# Antibody substitutions against a GrlR family protein

The target is a GrlR family regulatory protein from Shewanella algae.

Target sequence: MLVDGIYKVSFGSNVGMSGQGLVTISNGSVNGGDFGYLYQGAIKESSSGLEATLNISQHDKSAQSVFGSLTNFTLVLGGTLLNDKSFNVSGAVAEQPGLQITINGFFLKPLV

Starting antibody Fv, numbered sequentially along each chain: VH: EVQLVESGGGLVQPGGSLRLSCAASGFTFRLYYMHWVRQAPGKGLEWVASIVATVGKTYYADSVKGRFTISADTSKNTAYLQMNSLRAEDTAVYYCARQGILFGSPNAFSYWGQGTLVTVSS VL: DIQMTQSPSSLSASVGDRVTITCRASQSIYNVLAWYQQKPGKAPKLLIYSASSLQSGVPSRFSGSRSGTDFTLTISSLQPEDFATYYCQQNYSPYGTFGQGTKVEIK

Co-folded model of the target and the binder:
């Protein structure tokens, strides 16, 4: 079971781009971002592993995502807990299914 | 074993309706795209519609937008294509196809059904 | 919209020949391109995804390559079972565009 906390996320796309960000996870609710994008959604455990849905939205018009010019999109993700403080999920952009991403998450600090 | 089986094709008059089904077995399609692709007699492949069942998002080709509706019932592991206001140019074999979402898996239509024929003729 | 221009529309070849089929995208699609084989009366079969990745169970005589917006499917030594129609598909933009197809016929 994934502990609540602040997590560093590192991600790479199948088109060769990568990035990093921070999220908070609280009772499966995911909120965070990076210098250019907000991340909002949910992560849950099921009998088959982790599932997550994230809405990604641009907050700095000068920024580009790991998929280039996309400004608002949805990630559909599946994966596994590595332990209660780390995870790997991967999936695709719902709007553009040929675009795939892998995301590693690592616990940094508890929530206050 | 992954299988996709289409059904519901047939002969229909212009302006009529049909509902196609794509029954999936050997996987649960919560974390997959389901697509409909059609092929008119003697012609190439044309993408029609897609659904991401996990989030309920749907997408349509301009040629069918407003007339066709894709849906999914995850409890029955089945995708549907409701086709309304059918036209002669909708005559085709309709295939359903699956695409996985996971990084490193094929980002293409890796499994296809056998197809079901829809004929729109007066 | 992204157009996929596939060529040739048909070709004749003999068993053992090296066959090449090309697709050109009207704009950058990175490597997000697939190749399919279709035999008469059958559903398409995925051969290549991500421009050059071979689908599981596909013979190694099939290969794909990319140079910018030009994509090539190669059959290094044509076999009797390879006479079919081949399609490319881009999956970069919202829901992909297929090429017009290339029919490979026995000479």

All structures and binding outcomes described here are computed predictions, not experimental measurements.

1. The first variant changes light-chain Val32 to Tyr and Asn91 to Pro. Val32 rests against target Gly98, and Asn91 shares a backbone hydrogen bond with that glycine. The modelled interaction gets weaker, so the starting design remains the current lead. Tyr32 hydrogen-bonds to target Asn14 and touches Val15 and Leu99, but Pro91 loses the backbone bond, and light-chain Tyr92 loses its bond to target Gln96. Proline's constrained backbone may disturb the fit against this target loop.

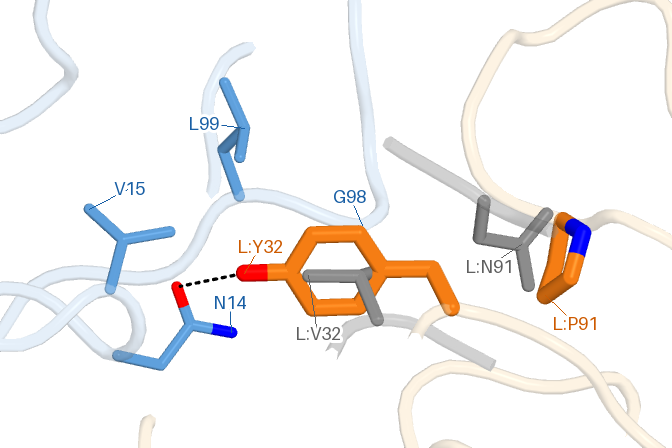
Light-chain Val32 to Tyr and Asn91 to Pro beside target Asn14, Val15, Gly98 and Leu99, with old side chains gray, new ones orange and target residues blue. Throughout, dashed lines are the polar contacts of just the one model drawn; the discussion ignores those that don't recur across predictions.

2. Heavy-chain Leu31 to Phe is paired with light-chain Tyr95 to Phe. Leu31 only grazes target Glu51 and Gly78, while Tyr95 touches target Glu95 and Pro97 and hydrogen-bonds to the Ala94 backbone. The prediction is essentially unchanged, and neither substitution is kept. Phe31 settles against target Glu51, Leu77 and Gly78. Phe95 preserves the ring contacts but has no hydroxyl for the bond. A gain and a loss may cancel, or both may be small.

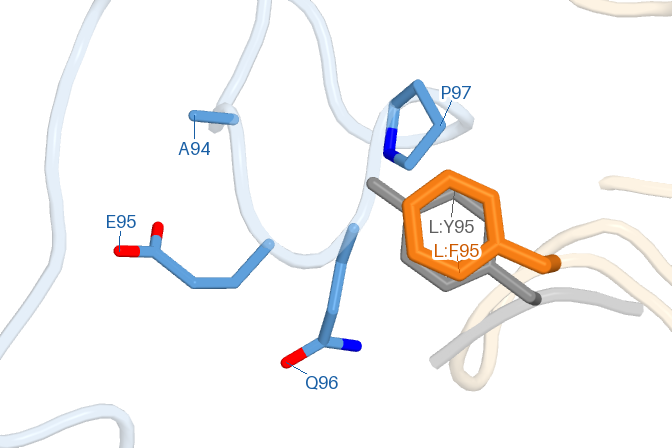
Light-chain Tyr95 to Phe, with target Ala94, Glu95, Gln96 and Pro97.

3. This variant changes heavy-chain Thr54 to Gln and light-chain Val32 to Ile. Thr54 touches target Val76, and Val32 touches target Gly98. The pair comes out ahead in the prediction and becomes the current lead. Gln54 retains Val76 and adds hydrogen bonds to target Thr53 and the backbones of Ala52 and Leu77, while Ile32 still meets Gly98. The longer reach at position 54 is a plausible reason, though the substitutions are not tested separately.

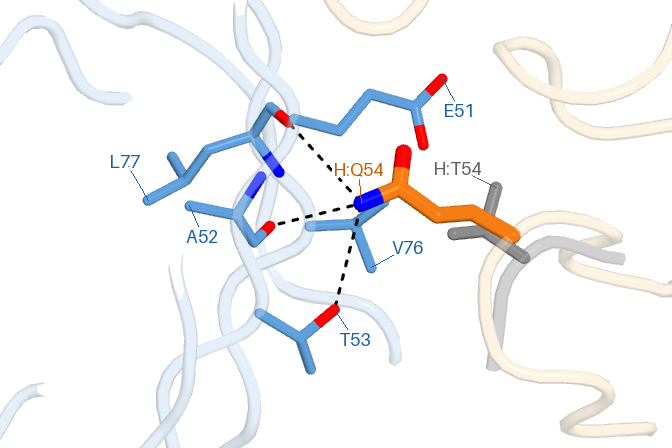
Heavy-chain Thr54 to Gln, with target Glu51, Ala52, Thr53, Val76 and Leu77.

4. Two heavy-chain substitutions follow, Val52 to Pro and Gly104 to Ala. Val52, in CDR-H2, contacts target Val76 and Ala94, and the Gly104 backbone, in CDR-H3, hydrogen-bonds to target Gln100. The calculation strongly disfavors the variant, and it is dropped. Neither new residue holds a stable contact, and heavy-chain Tyr33, Gln54 and Val55 also lose interactions. Such scattered losses suggest a change in loop shape.

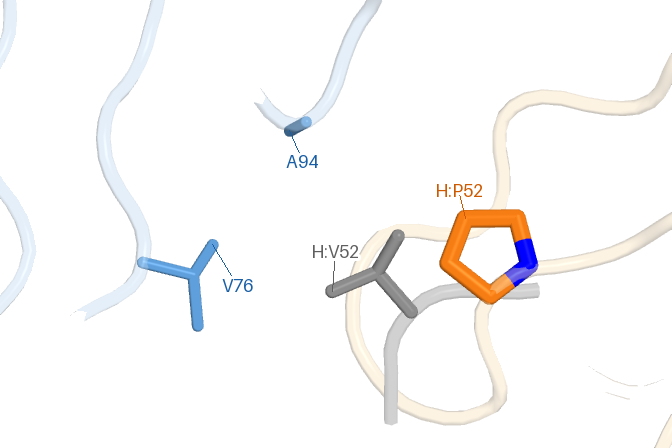
Heavy-chain Val52 to Pro, with target Val76 and Ala94.

5. Heavy-chain Gly104 to Pro is combined with light-chain Pro94 to Arg. Gly104 supplies its bond to target Gln100, whereas Pro94 only brushes target Glu95, Gln96 and Pro97. The variant is about level by the score, so the current lead stands. Arg94 stays marginal, forming no salt bridge with Glu95. Pro104 loses the Gln100 bond, as does heavy-chain Leu102, which instead touches target Gly78. The contacts do not explain why these losses cost so little.

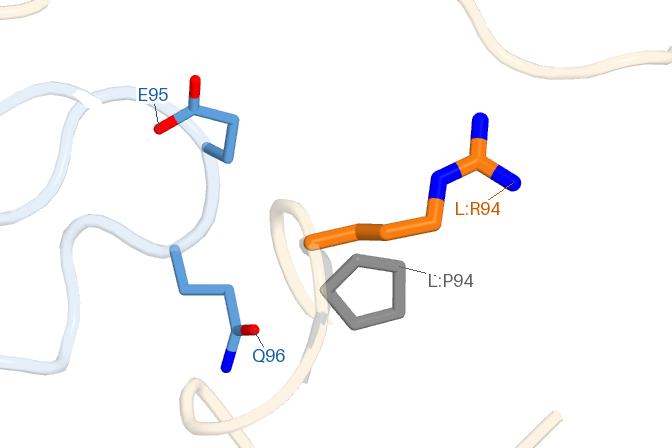
Light-chain Pro94 to Arg, with target Glu95 and Gln96.

6. Here the substitutions are heavy-chain Gly104 to Thr and light-chain Tyr95 to Leu. The old residues hydrogen-bond to target Gln100 and the Ala94 backbone, respectively, and Tyr95 also touches target Pro97. This variant falls behind in the prediction and is set aside. Both bonds disappear, although Leu95 still reaches Pro97. Each bond has been lost before without a net penalty, so removing the aromatic ring or fitting a branched residue at 104 may matter more.

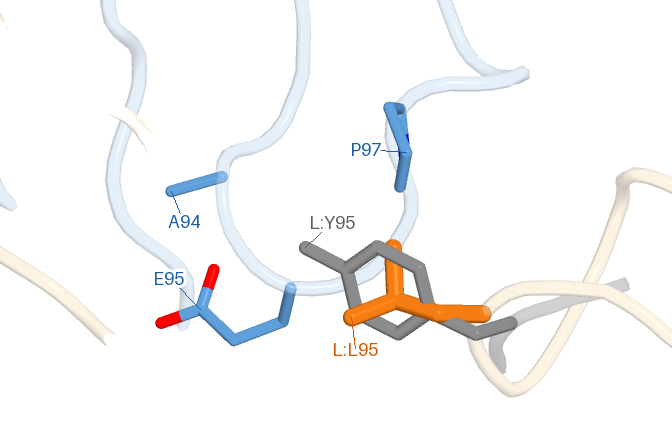
Light-chain Tyr95 to Leu, with target Ala94, Glu95 and Pro97.

7. The variant changes heavy-chain Tyr59 to Gln and light-chain Tyr30 to Trp. Tyr59 lies against target Ala94 and Glu95, and Tyr30 against target Val15. The modelled interaction hardly changes, and the current lead is retained. Gln59 makes only glancing contact with Glu95, while Trp30 keeps Val15 without finding new partners. Both positions seem tolerant, unless opposing effects cancel.

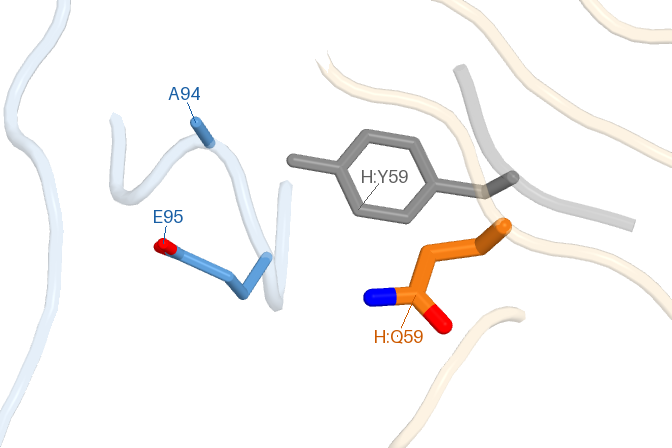
Heavy-chain Tyr59 to Gln, with target Ala94 and Glu95.

8. Heavy-chain Val52 to Leu accompanies light-chain Pro94 to Arg. Val52 touches target Val76 and Ala94, and Pro94 sits loosely beside target Glu95, Gln96 and Pro97. The calculation shows no clear preference, so neither is adopted. Leu52 keeps Val76 and gives up Ala94, which heavy-chain Lys57 now touches. Arg94 again hardly engages. A somewhat larger aliphatic side chain appears acceptable at 52, probably because it still covers the hydrophobic Val76.

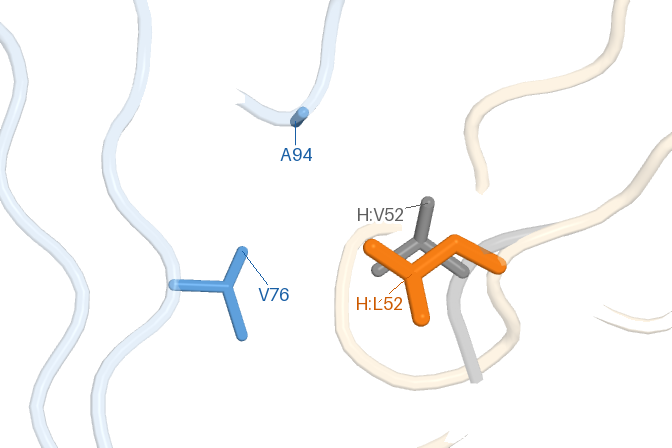
Heavy-chain Val52 to Leu, with target Val76 and Ala94.

9. This variant changes heavy-chain Leu102 to Val and light-chain Tyr30 to Val. Leu102 meets target Gln100 through a backbone hydrogen bond, and Tyr30 touches target Val15. The result is about even by the score, leaving the current lead in place. Both interactions survive. Valine can offer the same backbone bond as leucine, and contact with Val15 apparently needs no aromatic ring.

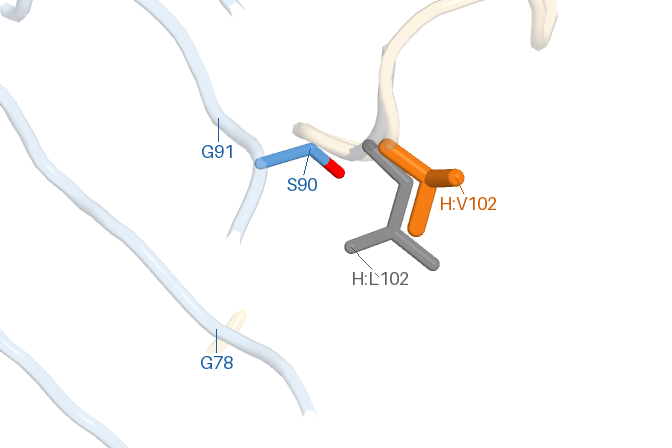
Heavy-chain Leu102 to Val, with target Gly78, Ser90 and Gly91.

10. In the heavy chain, Val55 to Ala is paired with Asn107 to Leu. Val55 contacts target Thr53 and Val76. Asn107 hydrogen-bonds to the target Gly98 backbone and touches Gly98 and Gln100. The modelled interaction gets much weaker, and the pair is discarded. Ala55 scarcely reaches the target, and Leu107 keeps only Gln100. Heavy-chain Gln99 and Gly104 lose hydrogen bonds too. Lost hydrophobic bulk and a lost polar anchor for CDR-H3 could both contribute.

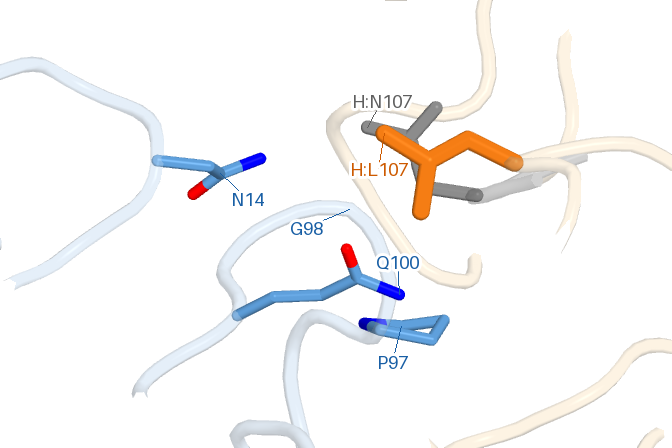
Heavy-chain Asn107 to Leu, with target Asn14, Pro97, Gly98 and Gln100.

11. Heavy-chain Gln54 to Thr, a reversion, comes with heavy-chain Asn107 to Gly. Gln54 hydrogen-bonds to target Ala52, Thr53 and Leu77 and touches Val76, while Asn107 engages target Gly98 and Gln100. The variant is inferior by the score and is not kept. Thr54 retains only Val76, Gly107 is nearly out of contact, and heavy-chain Val52 and Val55 slip off Val76. Both new residues are probably too short to do the work of the old ones.

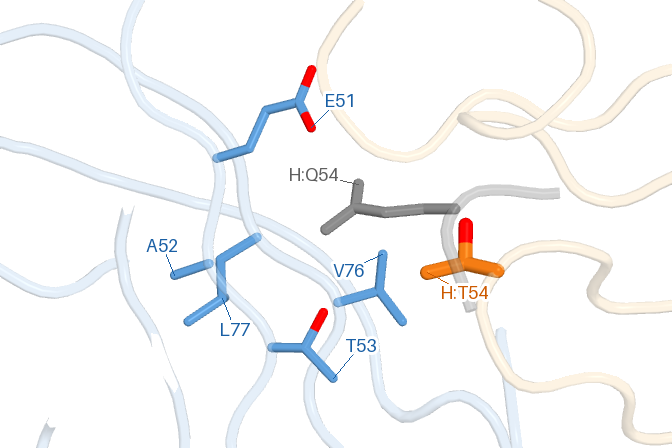
Heavy-chain Gln54 to Thr, with target Glu51, Ala52, Thr53, Val76 and Leu77.

12. Three heavy-chain substitutions come together: Val55 to Ile, Tyr59 to Trp and Phe103 to Tyr. Val55 touches target Thr53 and Val76, and Tyr59 touches target Ala94 and Glu95. Phe103 lies against target Ser13, Asn14, Gln100, Ile101 and Thr102, with a backbone hydrogen bond to Ser90. The calculation favors this variant, which becomes the current lead. All three positions keep their partners. Heavy-chain Ile101 gains a backbone bond with target Ala92, while heavy-chain Gln54 loses its bond to target Ala52. Larger side chains of similar character may fill the interface better, but none can be credited alone.

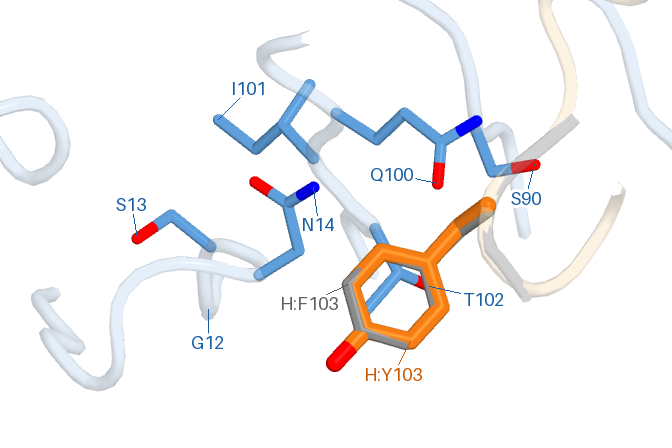
Heavy-chain Phe103 to Tyr, with target Gly12, Ser13, Asn14, Ser90, Gln100, Ile101 and Thr102.

13. The heavy chain receives Tyr33 to Lys, Ile101 to Phe and Leu102 to Pro. Tyr33 hydrogen-bonds to the backbones of target Val93 and Ala94 and touches Ala94 and Pro97. Ile101 contacts target Val76, Leu77 and Gly91 and shares a backbone bond with Ala92. Leu102 touches target Gly78 and bonds to Gln100. The variant comes out far behind in the prediction and is dropped. All these hydrogen bonds vanish: Lys33 keeps only Pro97, Phe101 rests on Val76, Gly91 and Ala92, and Pro102 hardly reaches the target. Proline lacks a backbone NH and may also distort CDR-H3, since heavy-chain Tyr103 loses target Ser13 and Asn14.

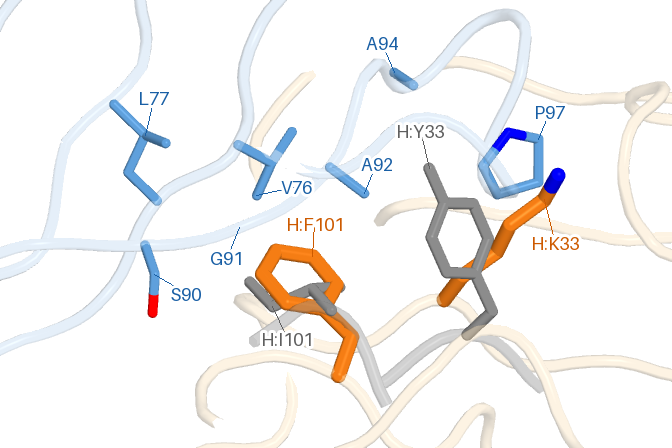
Heavy-chain Ile101 to Phe and Tyr33 to Lys, with target Val76, Leu77, Ser90, Gly91, Ala92, Ala94 and Pro97.

14. Heavy-chain Gln54 to Met is combined with light-chain Tyr92 to Trp. Gln54 hydrogen-bonds to target Thr53 and Leu77 and touches Val76. Tyr92 touches target Leu99 and makes a backbone bond to Gln96. The variant is superior by the score and becomes the current lead. Met54 lies against Glu51 and Val76, Trp92 spans Gln96 and Leu99, and the old hydrogen bonds at both positions are gone. Broader nonpolar contact may compensate, suggesting that length at 54 matters more than polarity.

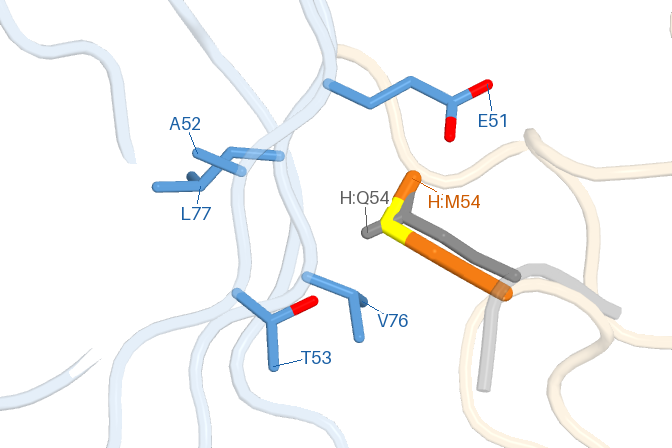
Heavy-chain Gln54 to Met, with target Glu51, Ala52, Thr53, Val76 and Leu77.

15. This variant changes heavy-chain Ile55 to Pro and light-chain Trp92 to Phe. Ile55 covers target Thr53, Thr74 and Val76, and Trp92 covers target Gln96 and Leu99. The modelled interaction gets far weaker, so the current lead stays. Pro55 retains only Thr53 and Phe92 only Leu99, and heavy-chain Met54 also leaves Val76. Reduced coverage at both sites, perhaps with a bent CDR-H2, is a likely cause.

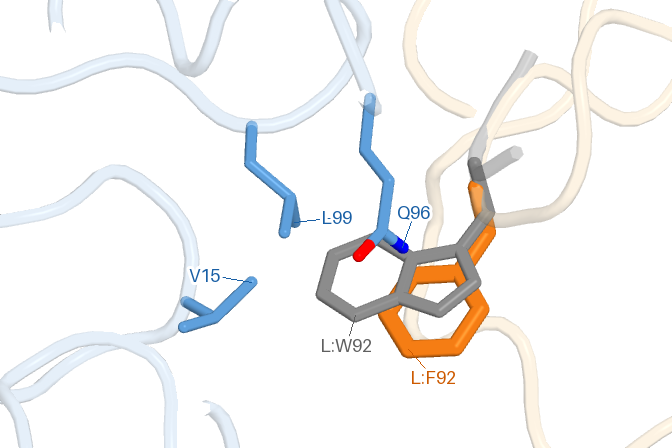
Light-chain Trp92 to Phe, with target Val15, Gln96 and Leu99.

16. The substitutions are heavy-chain Val52 to Asn and Gly104 to Tyr. Val52 touches target Val76, and Gly104 hydrogen-bonds to target Gln100. The pair is heavily disfavored by the calculation and is not adopted. Asn52 still meets Val76, Tyr104 finds no lasting contact, and heavy-chain Ile55 and Trp59 lose target Thr74 and Glu95, respectively. A polar amide may suit the hydrophobic Val76 poorly, and tyrosine may not fit the loop at 104.

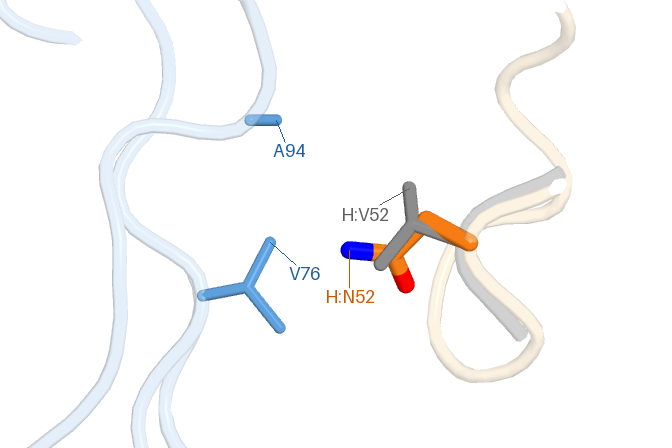
Heavy-chain Val52 to Asn, with target Val76 and Ala94.

The best design overall is variant 14, which is far superior to the start by the score and has a confidently predicted interface. It carries heavy-chain Met54, Ile55, Trp59 and Tyr103, and light-chain Ile32 and Trp92.

Its sequence is: VH: EVQLVESGGGLVQPGGSLRLSCAASGFTFRLYYMHWVRQAPGKGLEWVASIVAMIGKTWYADSVKGRFTISADTSKNTAYLQMNSLRAEDTAVYYCARQGILYGSPNAFSYWGQGTLVTVSS VL: DIQMTQSPSSLSASVGDRVTITCRASQSIYNILAWYQQKPGKAPKLLIYSASSLQSGVPSRFSGSRSGTDFTLTISSLQPEDFATYYCQQNWSPYGTFGQGTKVEIK

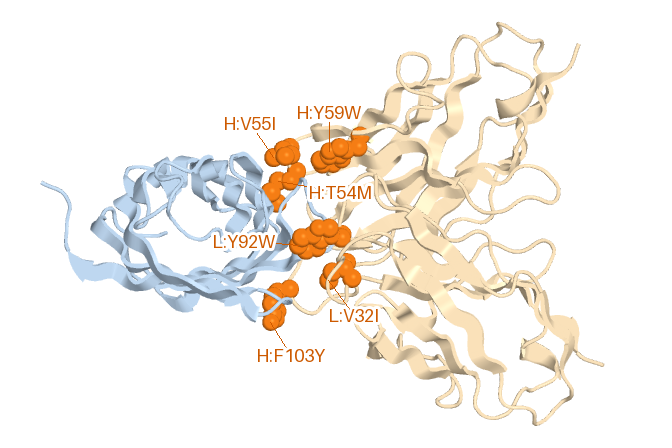
The whole final complex, with the target pale blue, the antibody pale orange and side chains that differ from the start as orange spheres.

Against this target, the predictions favor nonpolar coverage of the strands around Val76. That means an aliphatic residue at heavy-chain 52, a long side chain such as Met at 54, and Ile at 55 and 101. The favored design also places large aromatics at heavy-chain 103, against target Ser13, Asn14, Gln100, Ile101 and Thr102, at heavy-chain 59, against target Ala94 and Glu95, and at light-chain 92, against target Gln96 and Leu99.

The predictions also favor keeping hydrogen bonds to the exposed target backbone from Val93 through Gly98, supplied by heavy-chain Tyr33, Gln99 and Asn107 and light-chain Asn91. The heavy-chain backbone at 102, 104 and 105 engages target Gln100, and heavy-chain Arg30 and Lys57 form salt bridges with target Glu51 and Glu95. Light-chain 30 and 94 appear permissive.

Disfavored variants include those with proline at heavy-chain 52, 55 or 102 or light-chain 91. Others shorten heavy-chain 54 or 55, make heavy-chain 52 polar, or replace heavy-chain Tyr33 or Asn107. No variant replacing heavy-chain Gly104 comes out ahead, although the one with proline holds level. Because the substitutions always come in groups, each single-position preference remains an inference.